The target is a SiaC family regulatory phosphoprotein domain-containing protein from the Bacteroidota/Chlorobiota group.

Target sequence: MIIKKTSGSPYVKLSAEECCFEIKGNSFSNIINEIYEKILTWIDEEMPKIDCAIDCIFKFNVSNSVTYKNILIMMTKFVKLKEQGQKINIIWYYNKDEEDSLAIGEDIEELFNLPVQFIEFE

Starting minibinder sequence: SQEEMVEEMIKSMKEMFSNGFKSKIADIFLEELEEMLEEVKNGNDDEKRFKQFRDIFEIIKKKYEKYLEEKSQ

Co-folded model of the target and the binder:
Amino acid sequence: MIIKKTSGSPYVKLSAEECCFEIKGNSFSNIINEIYEKILTWIDEEMPKIDCAIDCIFKFNVSNSVTYKNILIMMTKFVKLKEQGQKINIIWYYNKDEEDSLAIGEDIEELFNLPVQFIEFE
Amino acid sequence: SQEEMVEEMIKSMKEMFSNGFKSKIADIFLEELEEMLEEVKNGNDDEKRFKQFRDIFEIIKKKYEKYLEEKSQ
């Protein structure tokens, strides 16, 4: 599944065959709920079939509370998949100019006990 | 009712914060719970979204219980 980015919605690439999970860009427009519903459905239906380790990449420029609530829902699903034996790593990109960007990723790591790698970007 | 259950989750989150359990993501979740309460009050309830929020709340509650154990040792 590939969703093209817009000025207010992220690029998404999800592939069980490639062991790929990537969400990047801006995430604040009215349509992001529809985008995240597609992602949540893919996690429920396709991700349990993956037998490789998967790096789930999150790289947000401008985001909002709706984006983060959907991220929290994704993390609840990742915890259940990890309990079932899935090898899930989170790659959390943070922007030094976004004050809360790193702090949110750190809170997610602490809250869900998932392995998180932090990468700074400009 | 969803309204009563969401109100109870909000009350619980505020009690956790008053006892020193705080994080940026927990603040964001409380904001989303308050928005959900307003939607439910306006007749816009959604059982799937409510269950998703219950799942998040239960994870936060487990972390808060560990926080209390560490605080009391």
């Amino acid at each position: 599944m590939i969703i093209k980015k817009t000025s207010g919605s992220p690029y998404v690439k999800l592939s069980a065959e490639e062991c790929c999970f990537e969400i990047k860009g801006n995430s604040f427009s009215n349509i992001i709920n529809e985008i995240y519903e597609k992602i949540l459905t893919w996690i429920d239906e396709e991700m349990p079939k993956i037998d490789c380790a998967i790096d789930c990449i999150f790289k947000f420029n401008v985001s909002n509370s709706v984006t983060y609530k959907n991220i929290l829902i994704m993390m609840t699903k990742f915890v259940k998949l990890k309990e079932q034996g899935q090898k899930i790593n989170i790659i959390w990109y943070y922007n030094k100019d976004e004050e809360d960007s790193l702090a949110i990723g750190e809170d997610i790591e602490e809250l869900f006990n998932l392995p998180v790698q932090f990468i700074e970007f400009e | 009712s969803q309204e009563e259950m969401v109100e109870e989750m909000i009350k619980s989150m505020k009690e956790m914060f008053s006892n020193g359990f705080k994080s940026k993501i927990a603040d964001i979740f409380l904001e989303e719970l308050e928005e959900m309460l307003e939607e439910v009050k306006n007749g816009n309830d959604d059982e799937k979204r409510f269950k998703q929020f219950r799942d998040i709340f239960e994870i936060i509650k487990k972390k808060y219980e560990k926080y209390l154990e560490e605080k009391s040792q």

Every structure and every effect on binding described here is predicted by computation rather than measured.

The first candidate makes I28G in the starting design, our initial baseline. The binder's Ile28, in helix 2, rests against the target's Ser65, Tyr68 and Ile104. Following I28G, the binder is predicted to bind more weakly. Glycine only grazes Ser65, so the likely cost is lost hydrophobic contact, perhaps along with a less stable helix.

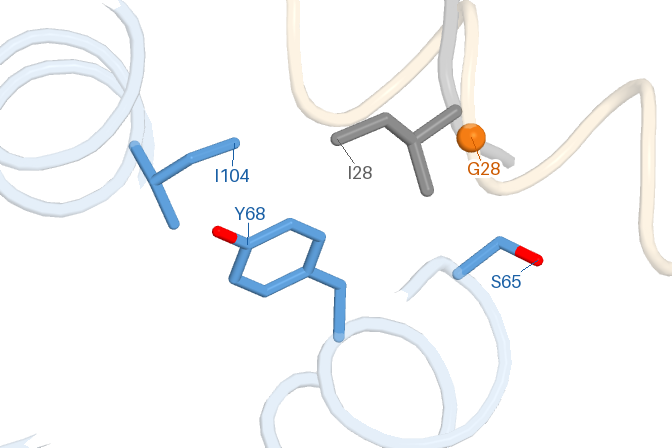
I28G beside the target's Ser65, Tyr68 and Ile104, with the old side chain in gray, the new in orange and target residues in blue. Dashes in these pictures mark polar contacts in a single prediction; some don't hold up in repeat predictions, and the text doesn't count them.

K24M changes a helix 2 lysine that lies against the target's Asp100 and Ile104 and forms a salt bridge with Asp100. The modelled variant is seemingly a weaker binder. Methionine keeps those neighbours and the backbone hydrogen bond to the target's Asp107, and it adds Ala103. It cannot form the salt bridge, which suggests that the charge matters here.

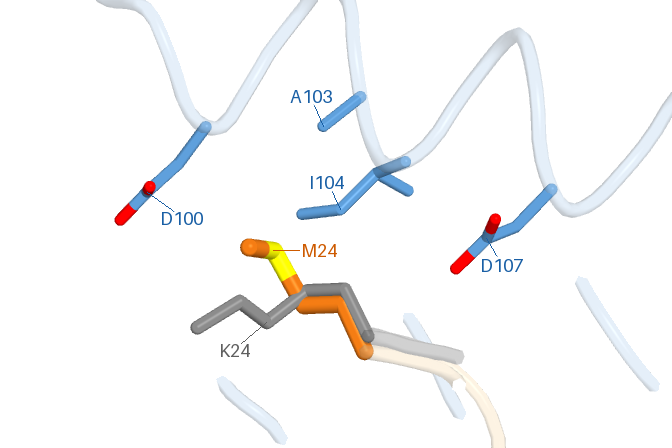
K24M with the target's Asp100, Ala103, Ile104 and Asp107.

Next come S23T, E32D and D55S together. The binder's loop residue Ser23 brushes the target's Asp107, Glu32 hydrogen-bonds to Ser65 and touches Lys69, and Asp55 in helix 3 pairs with Lys80. Relative to the baseline, this candidate is predicted to bind worse. Thr23 sits closer against Asp107, but the shorter Asp32 misses Ser65 and Ser55 has no lasting contact. The lost polar interactions may be responsible, though no mutation can be singled out.

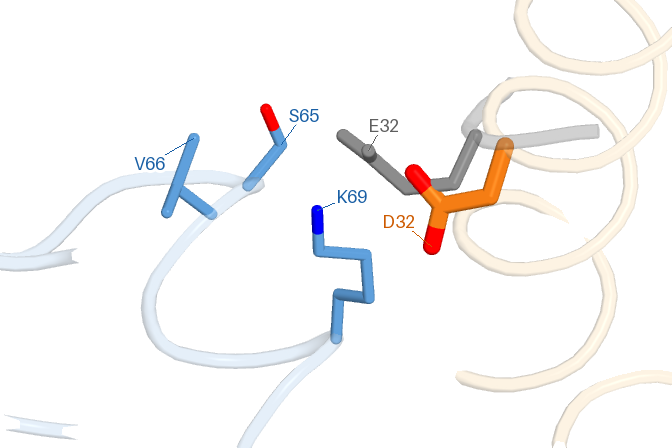
E32D with the target's Ser65, Val66 and Lys69.

R49E reverses the charge of a helix 3 residue that has no steady contact with the target. Carrying R49E, the binder is expected to bind better, and it becomes the baseline. Glu49 forms a salt bridge with the target's Lys69, so the gain plausibly comes from replacing a positive charge near that lysine with a negative one.

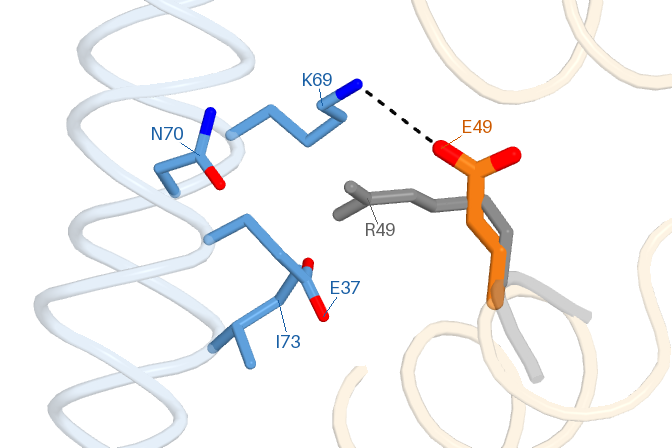
R49E with the target's Glu37, Lys69, Asn70 and Ile73.

E32Q removes the charge from the helix 2 glutamate that meets the target's Ser65 and Lys69. The prediction comes out about level with the baseline, which stays. Glutamine still hydrogen-bonds to Ser65 and touches Lys69, so the charge appears dispensable.

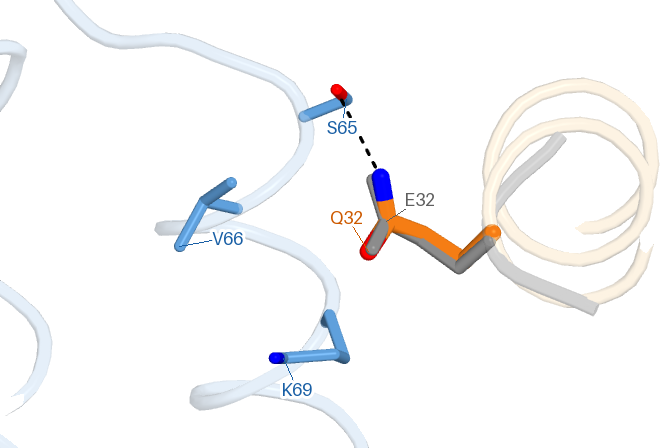
E32Q with the target's Ser65, Val66 and Lys69.

S23D alters the loop serine, which in this baseline lies against the target's Asp107. After this mutation, predicted binding is weaker. Asp23 puts a negative charge beside Asp107, and the backbone hydrogen bond from the binder's Ile25 to that residue disappears. Repulsion probably disturbs this edge of the interface.

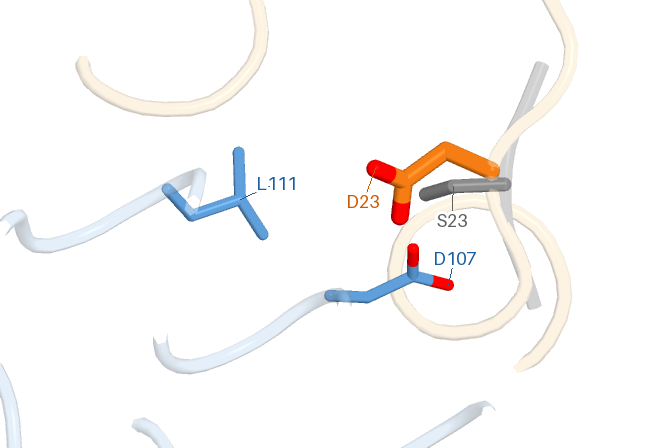
S23D with the target's Asp107 and Leu111.

I25A, F29Y and F53Y arrive together. In helix 2, Ile25 contacts the target's Leu72, Asp107 and Ile108, and Phe29 touches Leu72, while Phe53 in helix 3 leans on Lys69. The modelled variant seems no different as a binder, and it is not kept. Ala25 gives up Leu72 and Ile108 but retains the backbone hydrogen bond to Asp107, Tyr29 scarcely reaches Leu72, and Tyr53 stays on Lys69. The large side chain at 25 may be unnecessary, or the other changes may compensate.

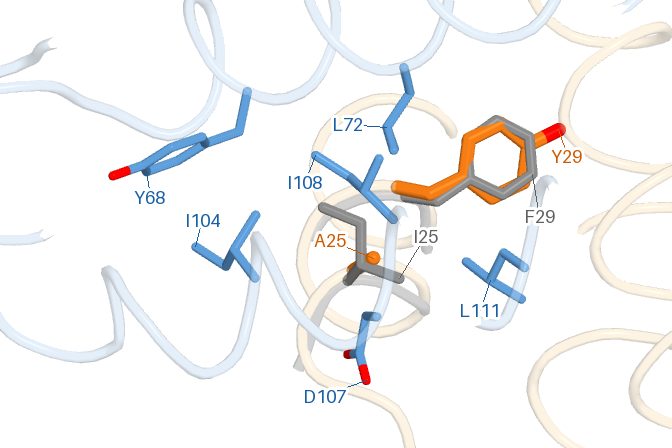
I25A and F29Y with the target's Tyr68, Leu72, Ile104, Asp107, Ile108 and Leu111.

I59S replaces a helix 3 isoleucine nestled against the target's Thr76, Leu111 and Phe112. Compared with the baseline, this variant is expected to bind worse. Serine retains only Phe112, and a small polar group is likely a poor match for this largely hydrophobic patch.

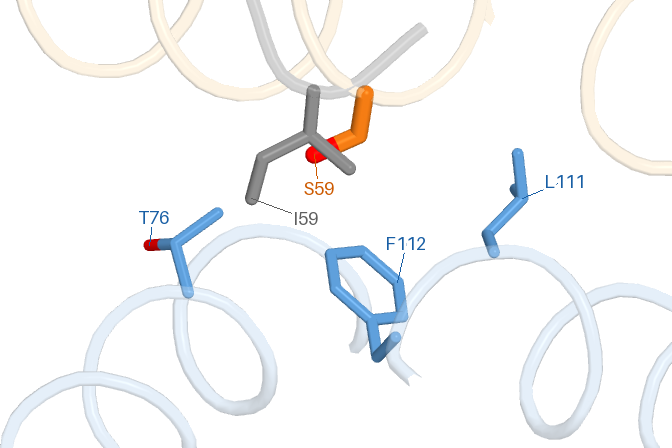
I59S with the target's Thr76, Leu111 and Phe112.

E49K changes the glutamate that pairs with the target's Lys69. With this mutation, the binder is predicted to bind far worse. Lys49 trades the salt bridge for a like charge next to Lys69. Together with R49E, this points to a real preference in the model for negative over positive charge here.

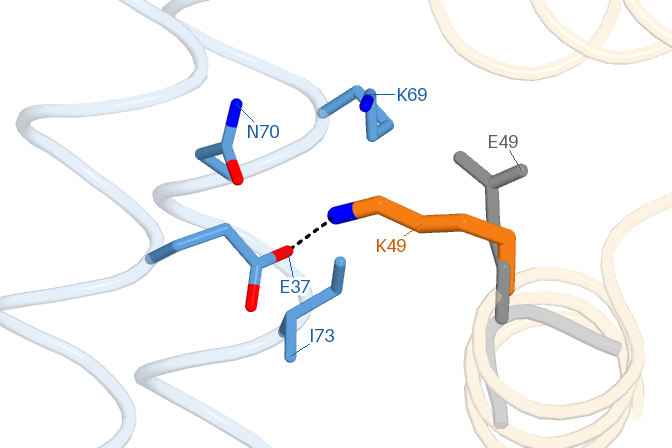
E49K with the target's Glu37, Lys69, Asn70 and Ile73.

Q52R lengthens a helix 3 side chain that rests on the target's Ile73. The computed comparison favors the mutant, which becomes the baseline. Arginine keeps Ile73 and forms a salt bridge with the target's Glu37. That pairing presumably outweighs the new proximity of the binder's Glu49 to the same acid.

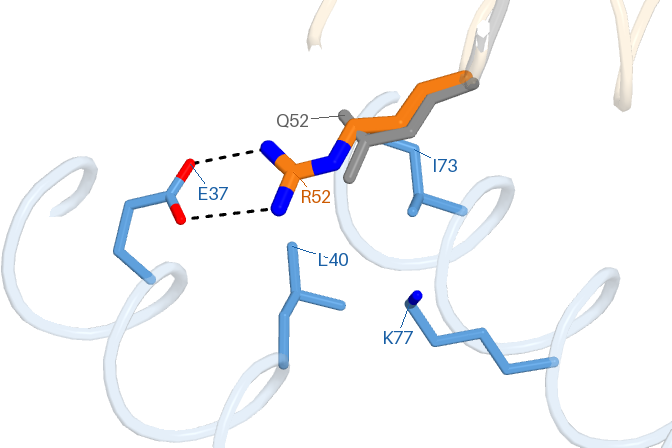
Q52R with the target's Glu37, Leu40, Ile73 and Lys77.

The next candidate combines K22R, E35I and I56V. Neither Lys22 in the loop nor Glu35 in helix 2 holds a contact with the target, while Ile56 in helix 3 sits against its Leu72 and Ile73. Following these mutations, the binder is predicted to bind more strongly, and all are carried forward. Arg22 and Ile35 still make no steady contact, and Val56 adds the target's Thr76. The binder's Arg52 now reaches Leu40, though it also nears Lys77, and Glu49 is no longer close to Glu37. Helix 3 may be seated better, but the credit cannot be divided.

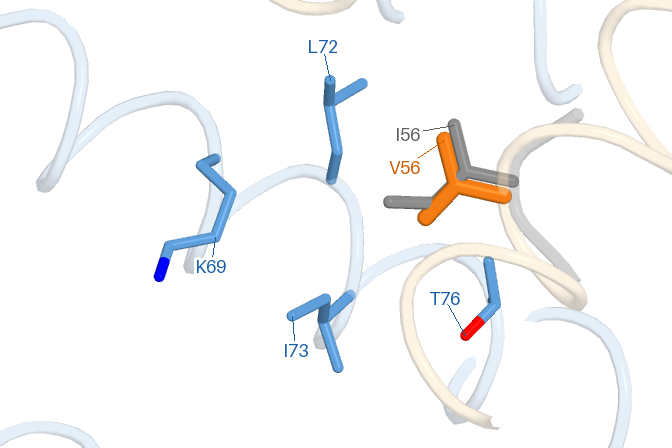
I56V with the target's Lys69, Leu72, Ile73 and Thr76.

D55N neutralizes the aspartate that touches the target's Thr76 and pairs with Lys80. The modelled variant appears to bind about as well, and the baseline stands. Asparagine keeps Thr76 and loses the salt bridge, which therefore seems to contribute little.

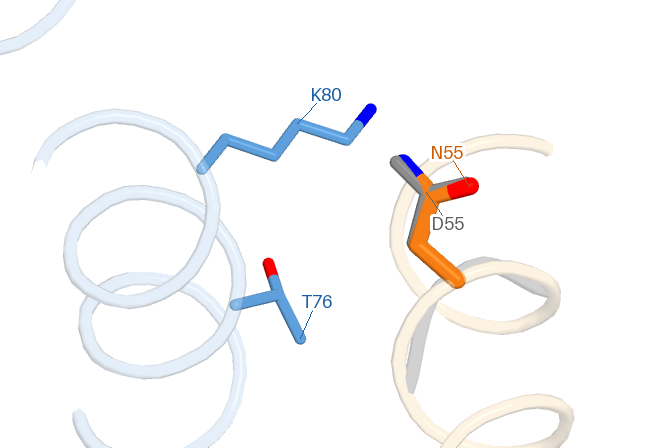
D55N with the target's Thr76 and Lys80.

K63Q changes a helix 3 lysine that lies along the target's Glu110 and Leu111 and hydrogen-bonds to the Glu110 backbone. Relative to the baseline, it is predicted to bind about the same, and it is not adopted. Glutamine retains only Leu111, suggesting that the Glu110 interaction is optional.

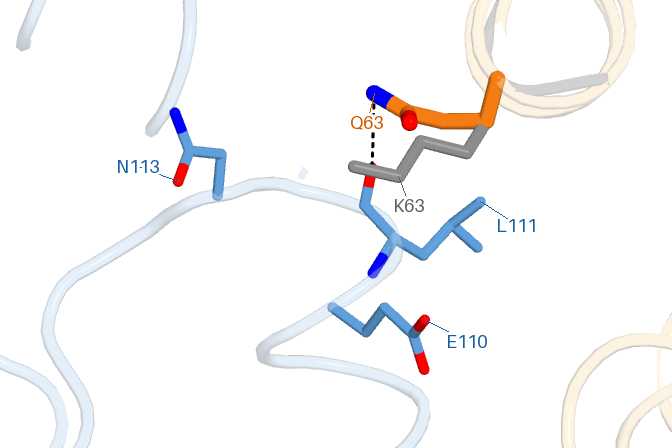
K63Q with the target's Glu110, Leu111 and Asn113.

E49D, V56T and K63F all fall in helix 3. Glu49 pairs with the target's Lys69, Val56 meets Leu72, Ile73 and Thr76, and Lys63 meets Glu110 and Leu111. Carrying these mutations, the binder is expected to bind far worse. The shorter Asp49 no longer reaches Lys69, Thr56 exchanges hydrophobic contacts for a hydrogen bond to Thr76, and Phe63 keeps its neighbours without the hydrogen bond. Since K63Q tolerates losing that bond, positions 49 and 56 are the likelier causes, although none is tested alone.

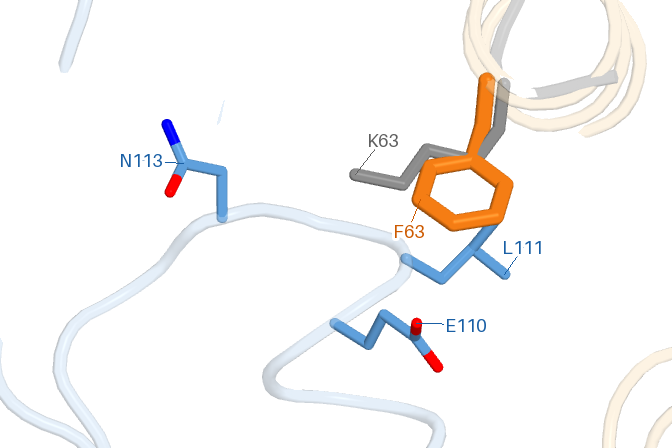
K63F with the target's Glu110, Leu111 and Asn113.

E32Q returns on the newer baseline, where Glu32 touches the target's Val66 as well as Ser65 and Lys69. The prediction is again about even, and the baseline is unchanged. Glutamine lets go of Val66 but keeps the hydrogen bond to Ser65, which the binder's Glu31 now also engages. Once more the charge seems unimportant.

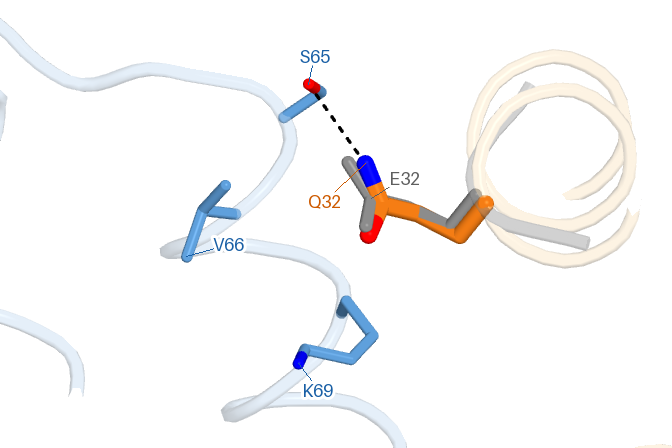
E32Q on the newer baseline, with the target's Ser65, Val66 and Lys69.

S23D, R52L and K63Q are then combined. Ser23 adjoins the target's Asp107, Arg52 pairs with Glu37 and touches Leu40 and Ile73, and Lys63 meets Glu110 and Leu111. Following these mutations, predicted binding is much weaker. Asp23 again crowds Asp107 with like charge, Gln63 hydrogen-bonds to the Leu111 backbone, and Leu52 keeps only Ile73. The binder's Lys48 also loses its salt bridge to Glu37. The earlier single mutations suggest that S23D does some of the damage, and leaving Glu37 unpaired probably adds to it.

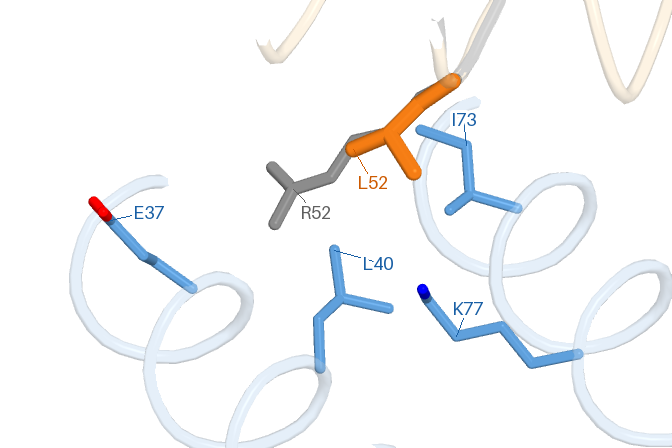
R52L with the target's Glu37, Leu40, Ile73 and Lys77.

Another candidate carries S23N, F29W and E31D. Ser23 touches the target's Asp107, Phe29 touches Leu72, and Glu31 in helix 2 just skims Ser65. The modelled variant is seemingly a weaker binder. Asn23 stays against Asp107, Trp29 adds Lys69 to Leu72, and Asp31 has no stable contact. These small shifts do not explain the result.

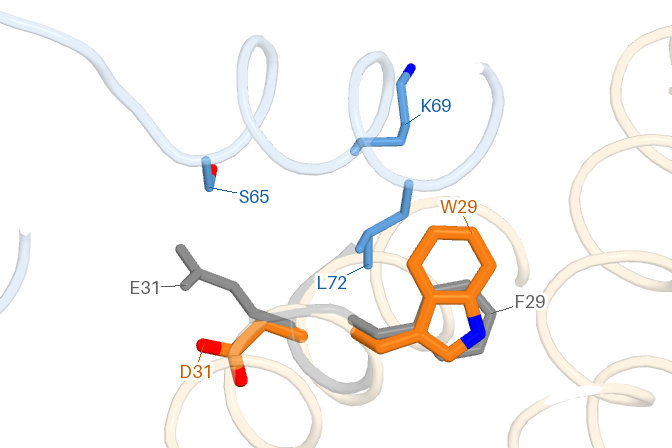
F29W and E31D with the target's Ser65, Lys69 and Leu72.

E32M puts a nonpolar side chain in place of the glutamate that hydrogen-bonds to the target's Ser65 and touches Val66 and Lys69. It is expected to bind like the baseline, which is retained. Methionine covers the same residues without the hydrogen bond, while the binder's Glu31 makes one to Ser65. Reach may matter more than polarity at position 32.

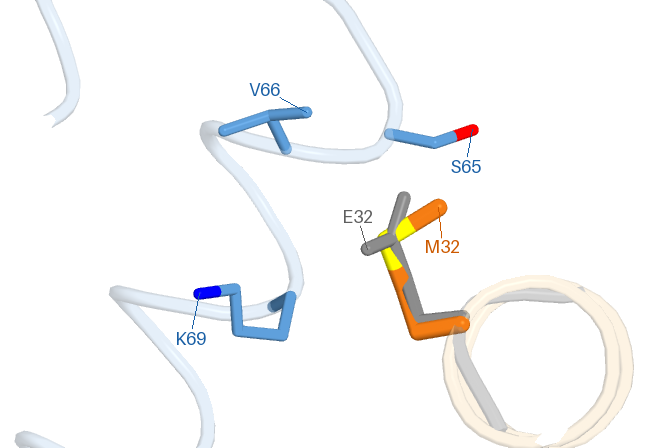
E32M with the target's Ser65, Val66 and Lys69.

R52Y, F53L and K63Y change helix 3 at the arginine paired with the target's Glu37, the phenylalanine on Lys69, and the lysine on Glu110 and Leu111. Carrying them, the binder is predicted to bind worse. Tyr52 lies against Leu40, Ile73 and Lys77 without the salt bridge, Leu53 adds Ile73, and Tyr63 hydrogen-bonds to Glu110. The binder's Ile59 also slips off Leu111. Losing the Glu37 pairing is a plausible cause, though it is not isolated.

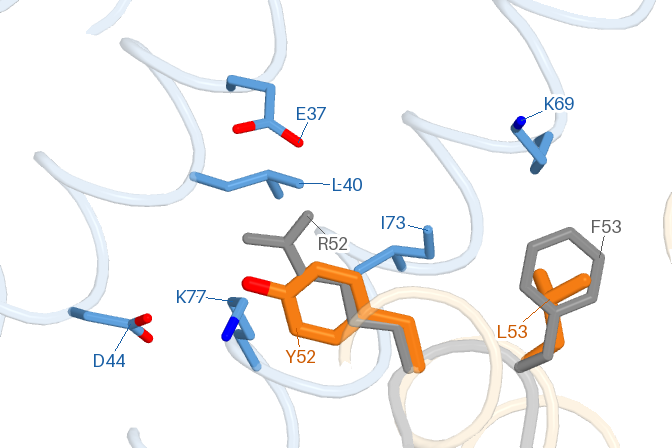
R52Y and F53L with the target's Glu37, Leu40, Asp44, Lys69, Ile73 and Lys77.

The best design overall carries K22R, E35I, R49E, Q52R and I56V. It is predicted to bind far better than the starting design, with a confidently modelled interface.

Final sequence: SQEEMVEEMIKSMKEMFSNGFRSKIADIFLEELEIMLEEVKNGNDDEKEFKRFRDVFEIIKKKYEKYLEEKSQ

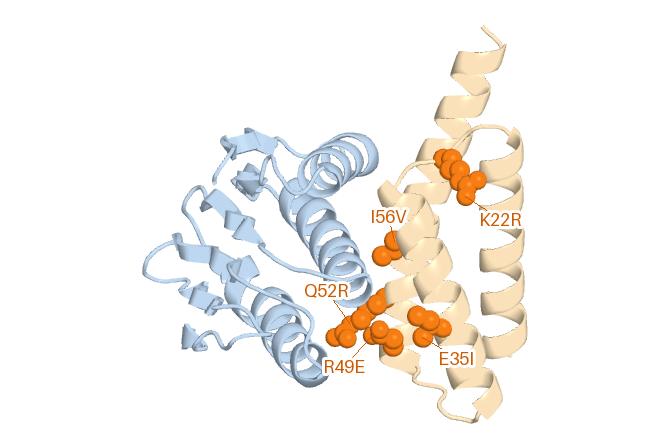
The final complex, with the target in pale blue, the binder in pale orange and side chains that differ from the start as orange spheres.

For this target, the predictions favor a hydrophobic centre on binder helices 2 and 3, bordered by well-matched charges. Isoleucine suits binder position 28, against the target's Tyr68 and Ile104, and position 59, against Thr76, Leu111 and Phe112. Valine at 56, facing Leu72 and Ile73, belongs to the best combination. The favored charges are glutamate at 49 for the target's Lys69, arginine at 52 for Glu37, and lysine at 24 for Asp100.

There is more freedom elsewhere in the binder: position 32 accepts glutamate, glutamine or methionine, 55 accepts asparagine, and 63 accepts glutamine. The predictions argue against a positive charge at 49, a negative charge at 23 beside the target's Asp107, glycine at 28 and serine at 59. On the less direct evidence of combined mutations, they also discourage shortening the side chain at 49, making 56 polar, or removing the charge at 52.